The target is the Tat (twin-arginine translocation) pathway signal sequence protein from Halohasta.

Target sequence: MVRHPISRRSLLATTAAGVAGLAGCTSAGEGDCRTAFDGIATVDISSMEIYDIEAAAGQRLYLNFRRLDGPRASLSVFGPNEESLLRLQNVDRLERVFEVSEPGTYSVVTRNESTDGSGRWETTVTVYRGWCGDVF

Starting nanobody, numbered sequentially along the chain: EVQLVESGGGLVQPGGSLRLSCAASGFTLGRRVLAWFRQAPGKEREFVAESFGSYVLGYGASVVGRFTMSRDDSKNTVYLQMNSLRAEDTAVYYCAANRRSRSSGSYAYWGQGTLVTVSS

Modelled complex:
């Protein structure tokens, strides 16, 4: 059973290895699917948000980004070895799945490269194995 | 307590080169956003270069192709190699780092700057 809301980076690192997709331990189905974070941030000019996600090999990361107000974002995703998995500019909305082959810390970076003012952006990252009812 | 100390500034002729250093103490560089900015007298601060860890995220339009950002983890130091220098590159150069937190970061830590003068 997943007993904690999985919405914070440090908590996710603690519980990632304990999630099982088989009949054991009452964590089947939705137990294989946790929200690493979900929130709205106001990101000022020349500022950024960095979201670290702990993930194990065989998991997937589902990234959902949308701009609620202000300028569009520069959006990057880095793997555990600081390899670039995604780099986009002027993002209004994005849904993307990443396969996790290398275990460790993945980072989502949202940056305000505009001169137009603060961006109000919503970012959700879901970590899962197999199927995730909250995403699909 | 995070400290960033720039060095390597000085007087150089147009077309010349300099390498600036930014030594960090109180933390390891790690998975942080590090940046170089510059400010010429009477002008607003201008973005120069930015990285996440060892990955360079971008350069300012005025310096792309001439400046290279890098780092040496064993010395906990970030570098800015400046080539083909021009008079308009004259400025105080600043190193900056985000506050490494669980949820967000903006540039919270700044060095005192190092002066670069490009003059014939």
């Amino acid at each position: 059973m997943v007993r904690h809301p999985i919405s914070r980076r440090s908590l996710l690192a603690t519980t990632a290895a304990g999630v099982a997709g088989l009949a054991g331990c009452t964590s089947a189905g939705e137990g294989d699917c946790r929200t690493a974070f979900d929130g709205i941030a106001t990101v000022d000019i020349s500022s950024m948000e960095i979201y670290d996600i702990e993930a194990a090999a065989g998991q997937r990361l589902y990234l959902n980004f949308r701009r609620l107000d202000g300028p569009r974002a520069s959006l990057s995703v880095f793997g555990p070895n600081e390899e670039s998995l995604l780099r986009l500019q002027n993002v209004d909305r994005l849904e993307r799945v990443f396969e996790v082959s290398e275990p460790g810390t993945y980072s989502v970076v949202t940056r305000n490269e505009s001169t137009d003012g603060s961006g109000r952006w919503e970012t959700t990252v879901t970590v899962y194995r197999g199927w995730c009812g909250d995403v699909f | 307590e995070v400290q960033l100390v720039e060095s390597g500034g000085g007087l150089v002729q147009p077309g010349g080169s300099l390498r600036l250093s930014c030594a960090a103490s109180g933390f390891t560089l790690g998975r942080r956003v590090l940046a170089w900015f510059r400010q010429a007298p009477g002008k607003e601060r201008e973005f120069v270069a930015e990285s996440f860890g060892s990955y360079v995220l971008g350069y300012g339009a005025s310096v792309v192709g001439r400046f290279t950002m890098s780092r040496d983890d064993s010395k906990n130091t970030v570098y800015l190699q400046m080539n083909s220098l021009r008079a308009e590159d004259t400025a105080v150069y600043y190193c900056a780092a985000n506050r490494r937190s669980r949820s967000s970061g903006s540039y919270a830590y700044w060095g005192q700057g190092t002066l670069v003068t490009v003059s014939s």

Every structure and outcome here is computed; none is measured.

Problem: Is the Y55H/L57M/S106K variant predicted to bind more strongly than the starting nanobody?

Solution: Yes, stronger, and it is carried forward. In CDR2, Y55 rests on target F78, S84 and R87; H55 keeps F78 and hydrogen-bonds to the target E82 backbone. Flexible M57 adds target M48 and V109 to leucine's contacts with F78 and R111. K106 in CDR3 finds no steady partner. The CDR2 pair probably helps, though neither replacement is tested alone.

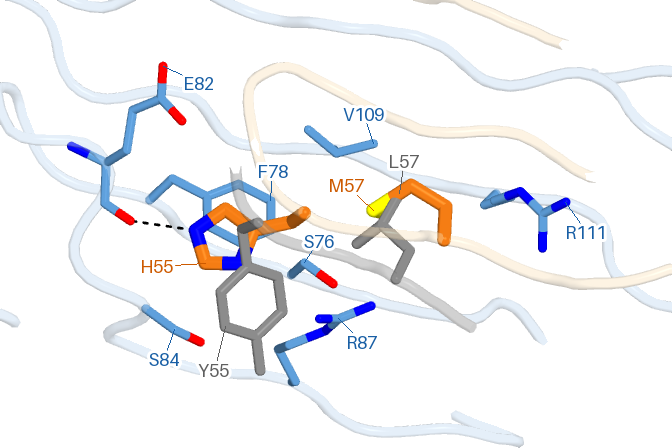
L57M and Y55H near target F78, E82, V109 and R111, with old side chains gray, new ones orange and target residues blue. Here and below, any dashes link polar atoms that lie close in one sampled model; the description keeps to bonds found in a majority of the models.

Problem: Is F52I/S104E a predicted upgrade?

Solution: No, a large downgrade. F52 in CDR2 lies against target I50, F78, S107 and V109, while S104 in CDR3 only grazes the target. The variant cannot be placed reliably, so blaming the lost ring is an inference.

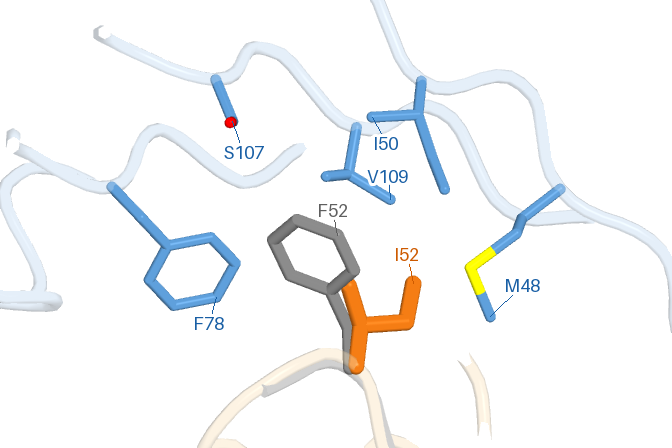
F52I laid onto the earlier design's pose, near target I50, F78, S107 and V109.

Problem: With R102Y in the binder, would the modelled complex be more or less stable?

Solution: More stable, and the replacement is kept. Neither residue at this CDR3 position touches the target steadily, so contacts do not explain the gain.

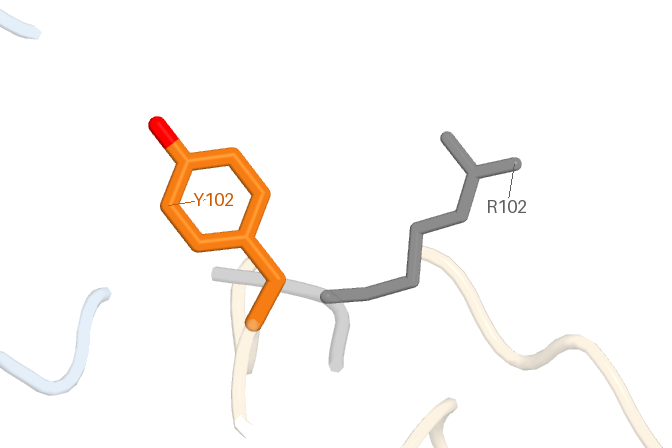
R102Y, with no target residue close enough to draw.

Problem: Indicate whether F52H/S54Y raises, lowers or preserves predicted binding.

Solution: It lowers it sharply. A smaller, polar ring replaces F52 on a largely hydrophobic patch, and a bulky one replaces S54, which hydrogen-bonds to target E82. Either could be responsible, as the variant has no trustworthy pose.

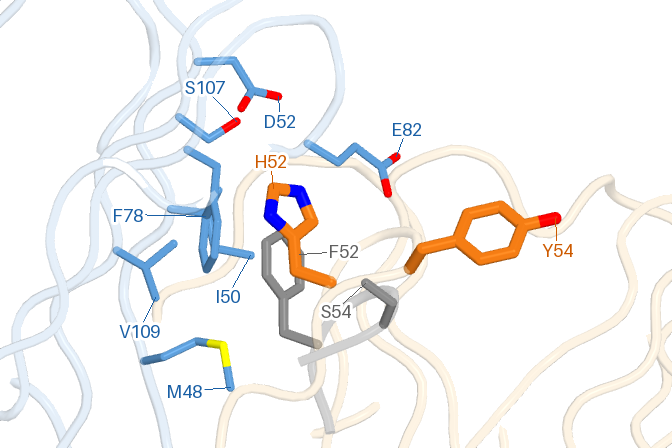
F52H and S54Y near target I50, F78, E82 and V109.

Problem: Does the G30R/S54R variant gain or lose predicted affinity?

Solution: It gains a great deal and becomes the best design so far. G30 in CDR1 only brushes the target, whereas R30 hydrogen-bonds to target N81 and the P80 backbone. R54 adds a salt bridge with target E82 and a hydrogen bond to the N81 backbone. Long, positive hydrogen-bond donors seem to suit this acidic loop, though their separate shares are unknown.

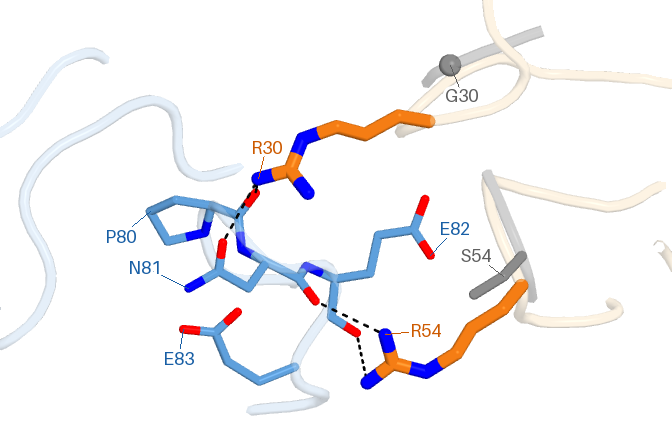
S54R and G30R beside target P80, N81, E82 and E83.

Problem: Is R30S/M57I/S103N a good or bad idea for predicted binding?

Solution: A bad idea; it drops steeply. S30 loses both of arginine's hydrogen bonds to the target loop, and I57 gives up methionine's packing on target M48, F78 and V109. Position 103 only skims the target either way, so the two shortened side chains are the likelier causes.

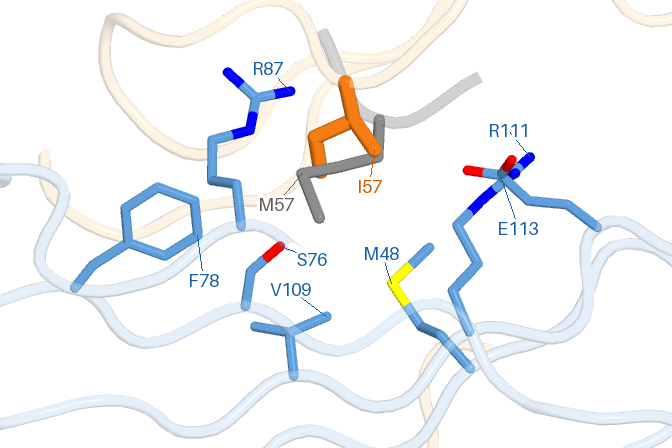
M57I near target M48, F78, V109 and R111.

Problem: Is E50D/R99K/A108G predicted to bind more strongly than the best design so far?

Solution: Yes, stronger, and all three replacements stay. In CDR2, the shorter D50 keeps the salt bridge with target R111 but leaves target M48. CDR3 positions 99 and 108 make no steady contact before or after. Binder R31 gains packing on target P80 and H55 on target E82, but no single cause stands out.

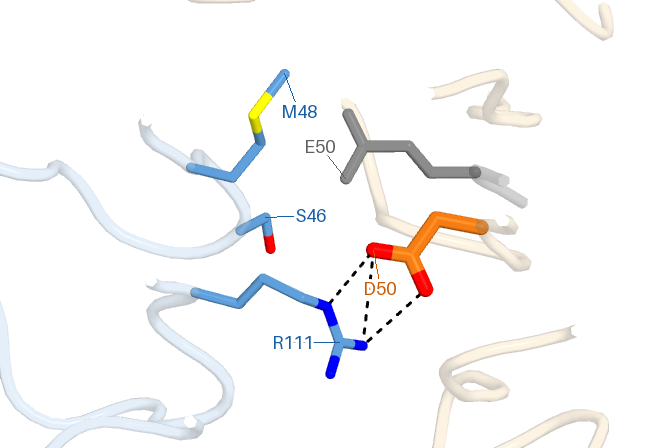
E50D near target S46, M48 and R111.

Problem: Does R30S/D50E/M57I count as an upgrade in the predictions?

Solution: No, a large downgrade. E50 keeps its salt bridge and adds packing, but S30 loses the hydrogen bonds to target P80 and N81, I57 loses target F78 and V109, and the binder shifts. Both trials containing R30S/M57I fall far, which points to that pair without separating its members.

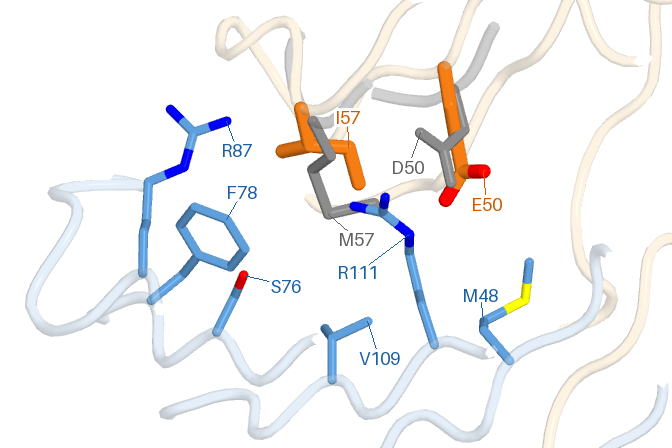
M57I and D50E near target M48, F78, V109 and R111.

Problem: Would V33L make the modelled complex more or less stable?

Solution: Less stable. V33 in CDR1 sits on target M48, and leucine reaches target I50 as well. However, binder N98, H55 and M57 lose packing on target M48, E82 and V109, respectively. The extra bulk may disturb its neighbors.

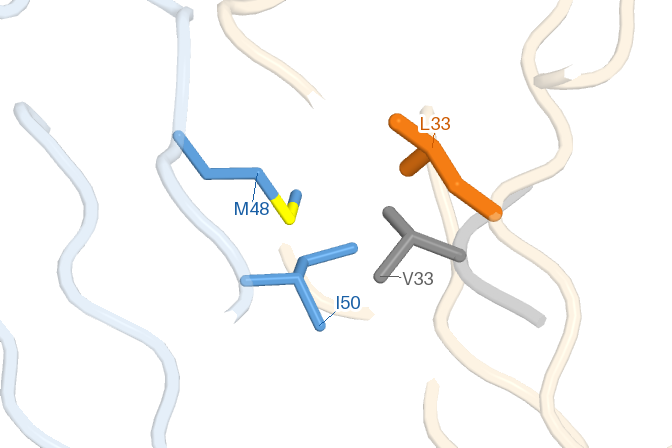
V33L beside target M48 and I50.

Problem: Does R54N/R100G/S104P raise, lower or preserve predicted binding?

Solution: It roughly preserves it, and the best design so far stands. N54 loses the salt bridge with target E82, G100 loses the one with target D52, and P104 leaves serine's contact with target Y51. Binder V33 gains target V109, but that hardly explains the tolerance. These salt bridges may contribute little, perhaps because water competes for the charges.

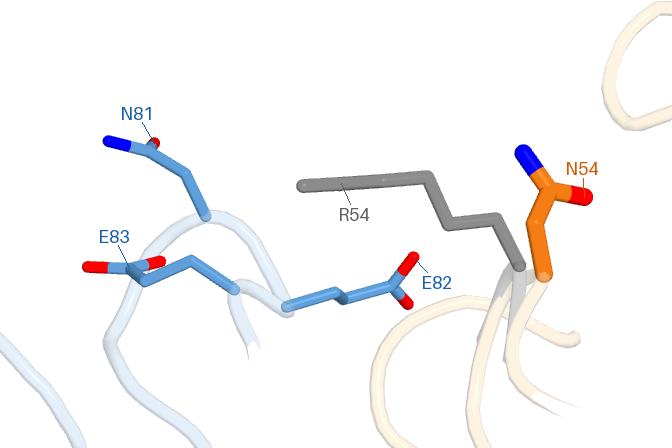
R54N beside target N81, E82 and E83.

Problem: Is predicted affinity gained or lost with R31F/Y107R?

Solution: Much is lost. R31 in CDR1 hydrogen-bonds to target S107 and the backbones of G79, P80 and T105. F31 packs on target P80 and E82, but its ring cannot donate those bonds. In CDR3, R107 loses tyrosine's contact with target M48. Both losses may count.

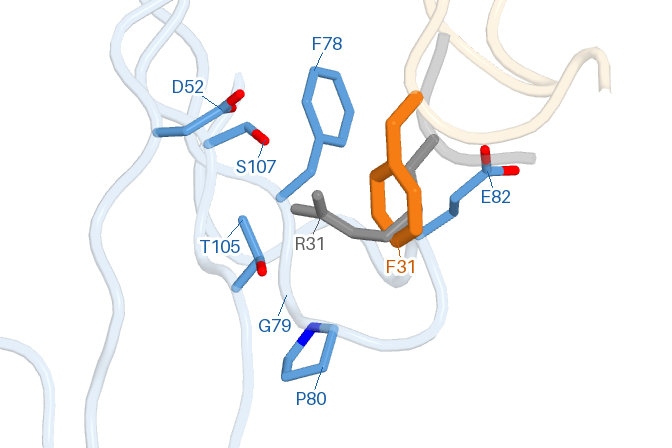
R31F near target G79, P80, T105 and S107.

Problem: Is F52L/Y107F a good idea for predicted binding?

Solution: No, it falls a long way. L52 keeps target I50 and F78 but loses target E82 and S107, and binder R31 loses its bond to target G79. F107 no longer holds target M48, so it may share the blame.

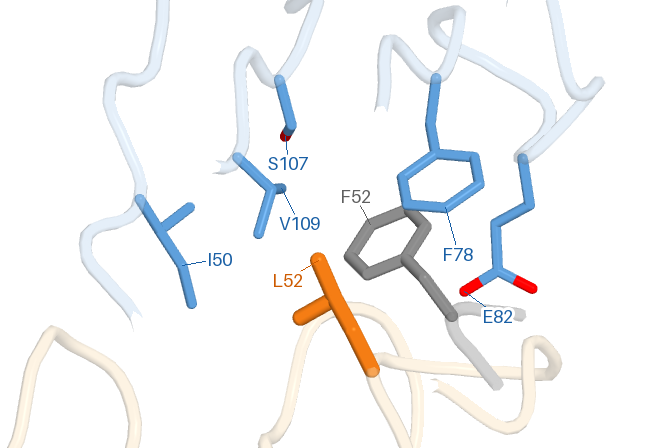
F52L near target I50, F78, E82 and S107.

Problem: Is the M57N variant a stronger binder in the predictions?

Solution: No, far weaker. Methionine covers target F78, V109 and R111, whereas asparagine packs only on R111. This lone replacement suggests that the site needs reach and nonpolar surface, consistent with short, branched isoleucine also losing contact there.

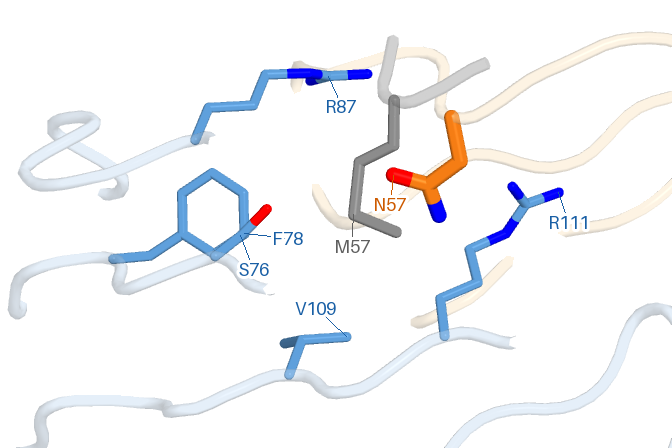
M57N near target F78, V109 and R111.

Problem: Is F52L/S103V an upgrade, as modelled?

Solution: No, a steep downgrade. L52 again loses target E82 and S107, and binder R31 loses its bonds to the target G79 and T105 backbones. V103 gives up only glancing contacts, making F52L the likelier cause.

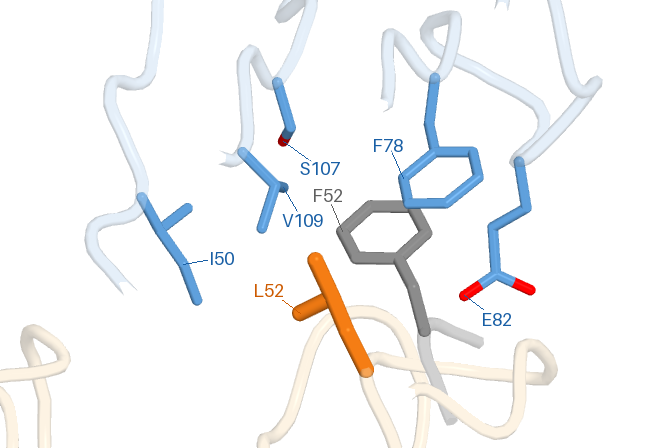
F52L beside target I50, F78, S107 and V109.

Problem: With F52I alone, is the predicted complex more or less stable?

Solution: Much less stable. Isoleucine still touches target I50 and F78 but loses target E82 and S107, and binder R31 loses the same two backbone bonds. Hydrophobicity alone seems insufficient: phenylalanine's broad ring probably both fills the patch and helps position R31.

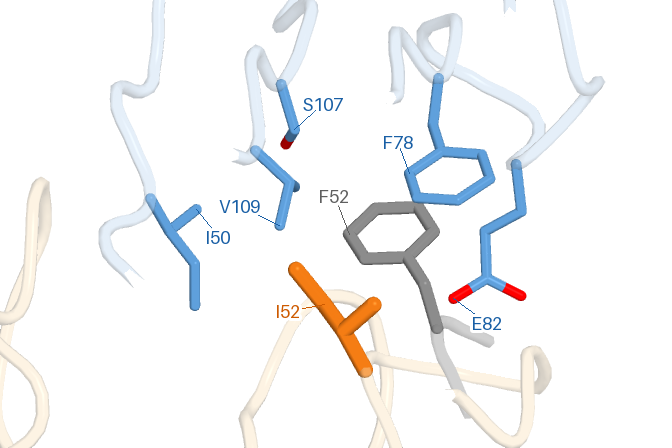
F52I near target I50, F78, E82 and S107.

The best design overall comes from the seventh trial and carries G30R/E50D/S54R/Y55H/L57M/R99K/R102Y/S106K/A108G. It has a confidently modelled interface and is predicted to bind far better than the start.

Final sequence: EVQLVESGGGLVQPGGSLRLSCAASGFTLRRRVLAWFRQAPGKEREFVADSFGRHVMGYGASVVGRFTMSRDDSKNTVYLQMNSLRAEDTAVYYCAANKRSYSSGKYGYWGQGTLVTVSS

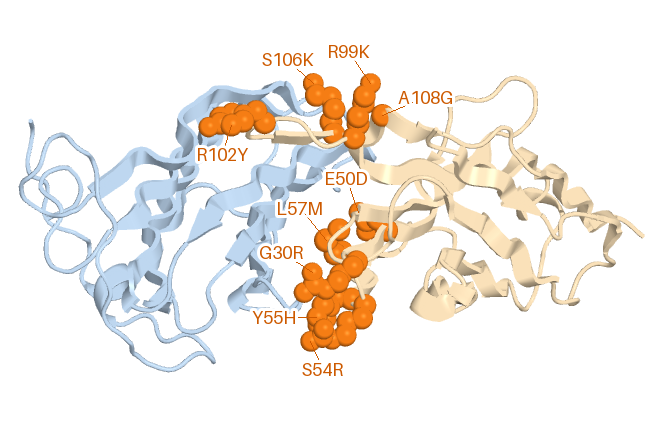
The final complex, target pale blue and binder pale orange, with side chains that differ from the start as orange spheres.

The predictions favor nonpolar cover for the target's strands around M48, I50, F78 and V109. The clearest evidence supports phenylalanine at binder position 52, long, flexible methionine at 57 and compact valine at 33. For the target loop from G79 to E82, they favor hydrogen-bond donors: binder R30, R31 and H55, although these are only ever changed alongside other residues. An acidic residue at binder position 50 pairs with target R111, and binder Y107 rests on target M48. The salt bridges from binder R54 and R100 appear more negotiable.

The predictions argue against replacing the ring at binder position 52, shortening 57 or enlarging 33, and, less directly, against giving up R30, R31 or Y107.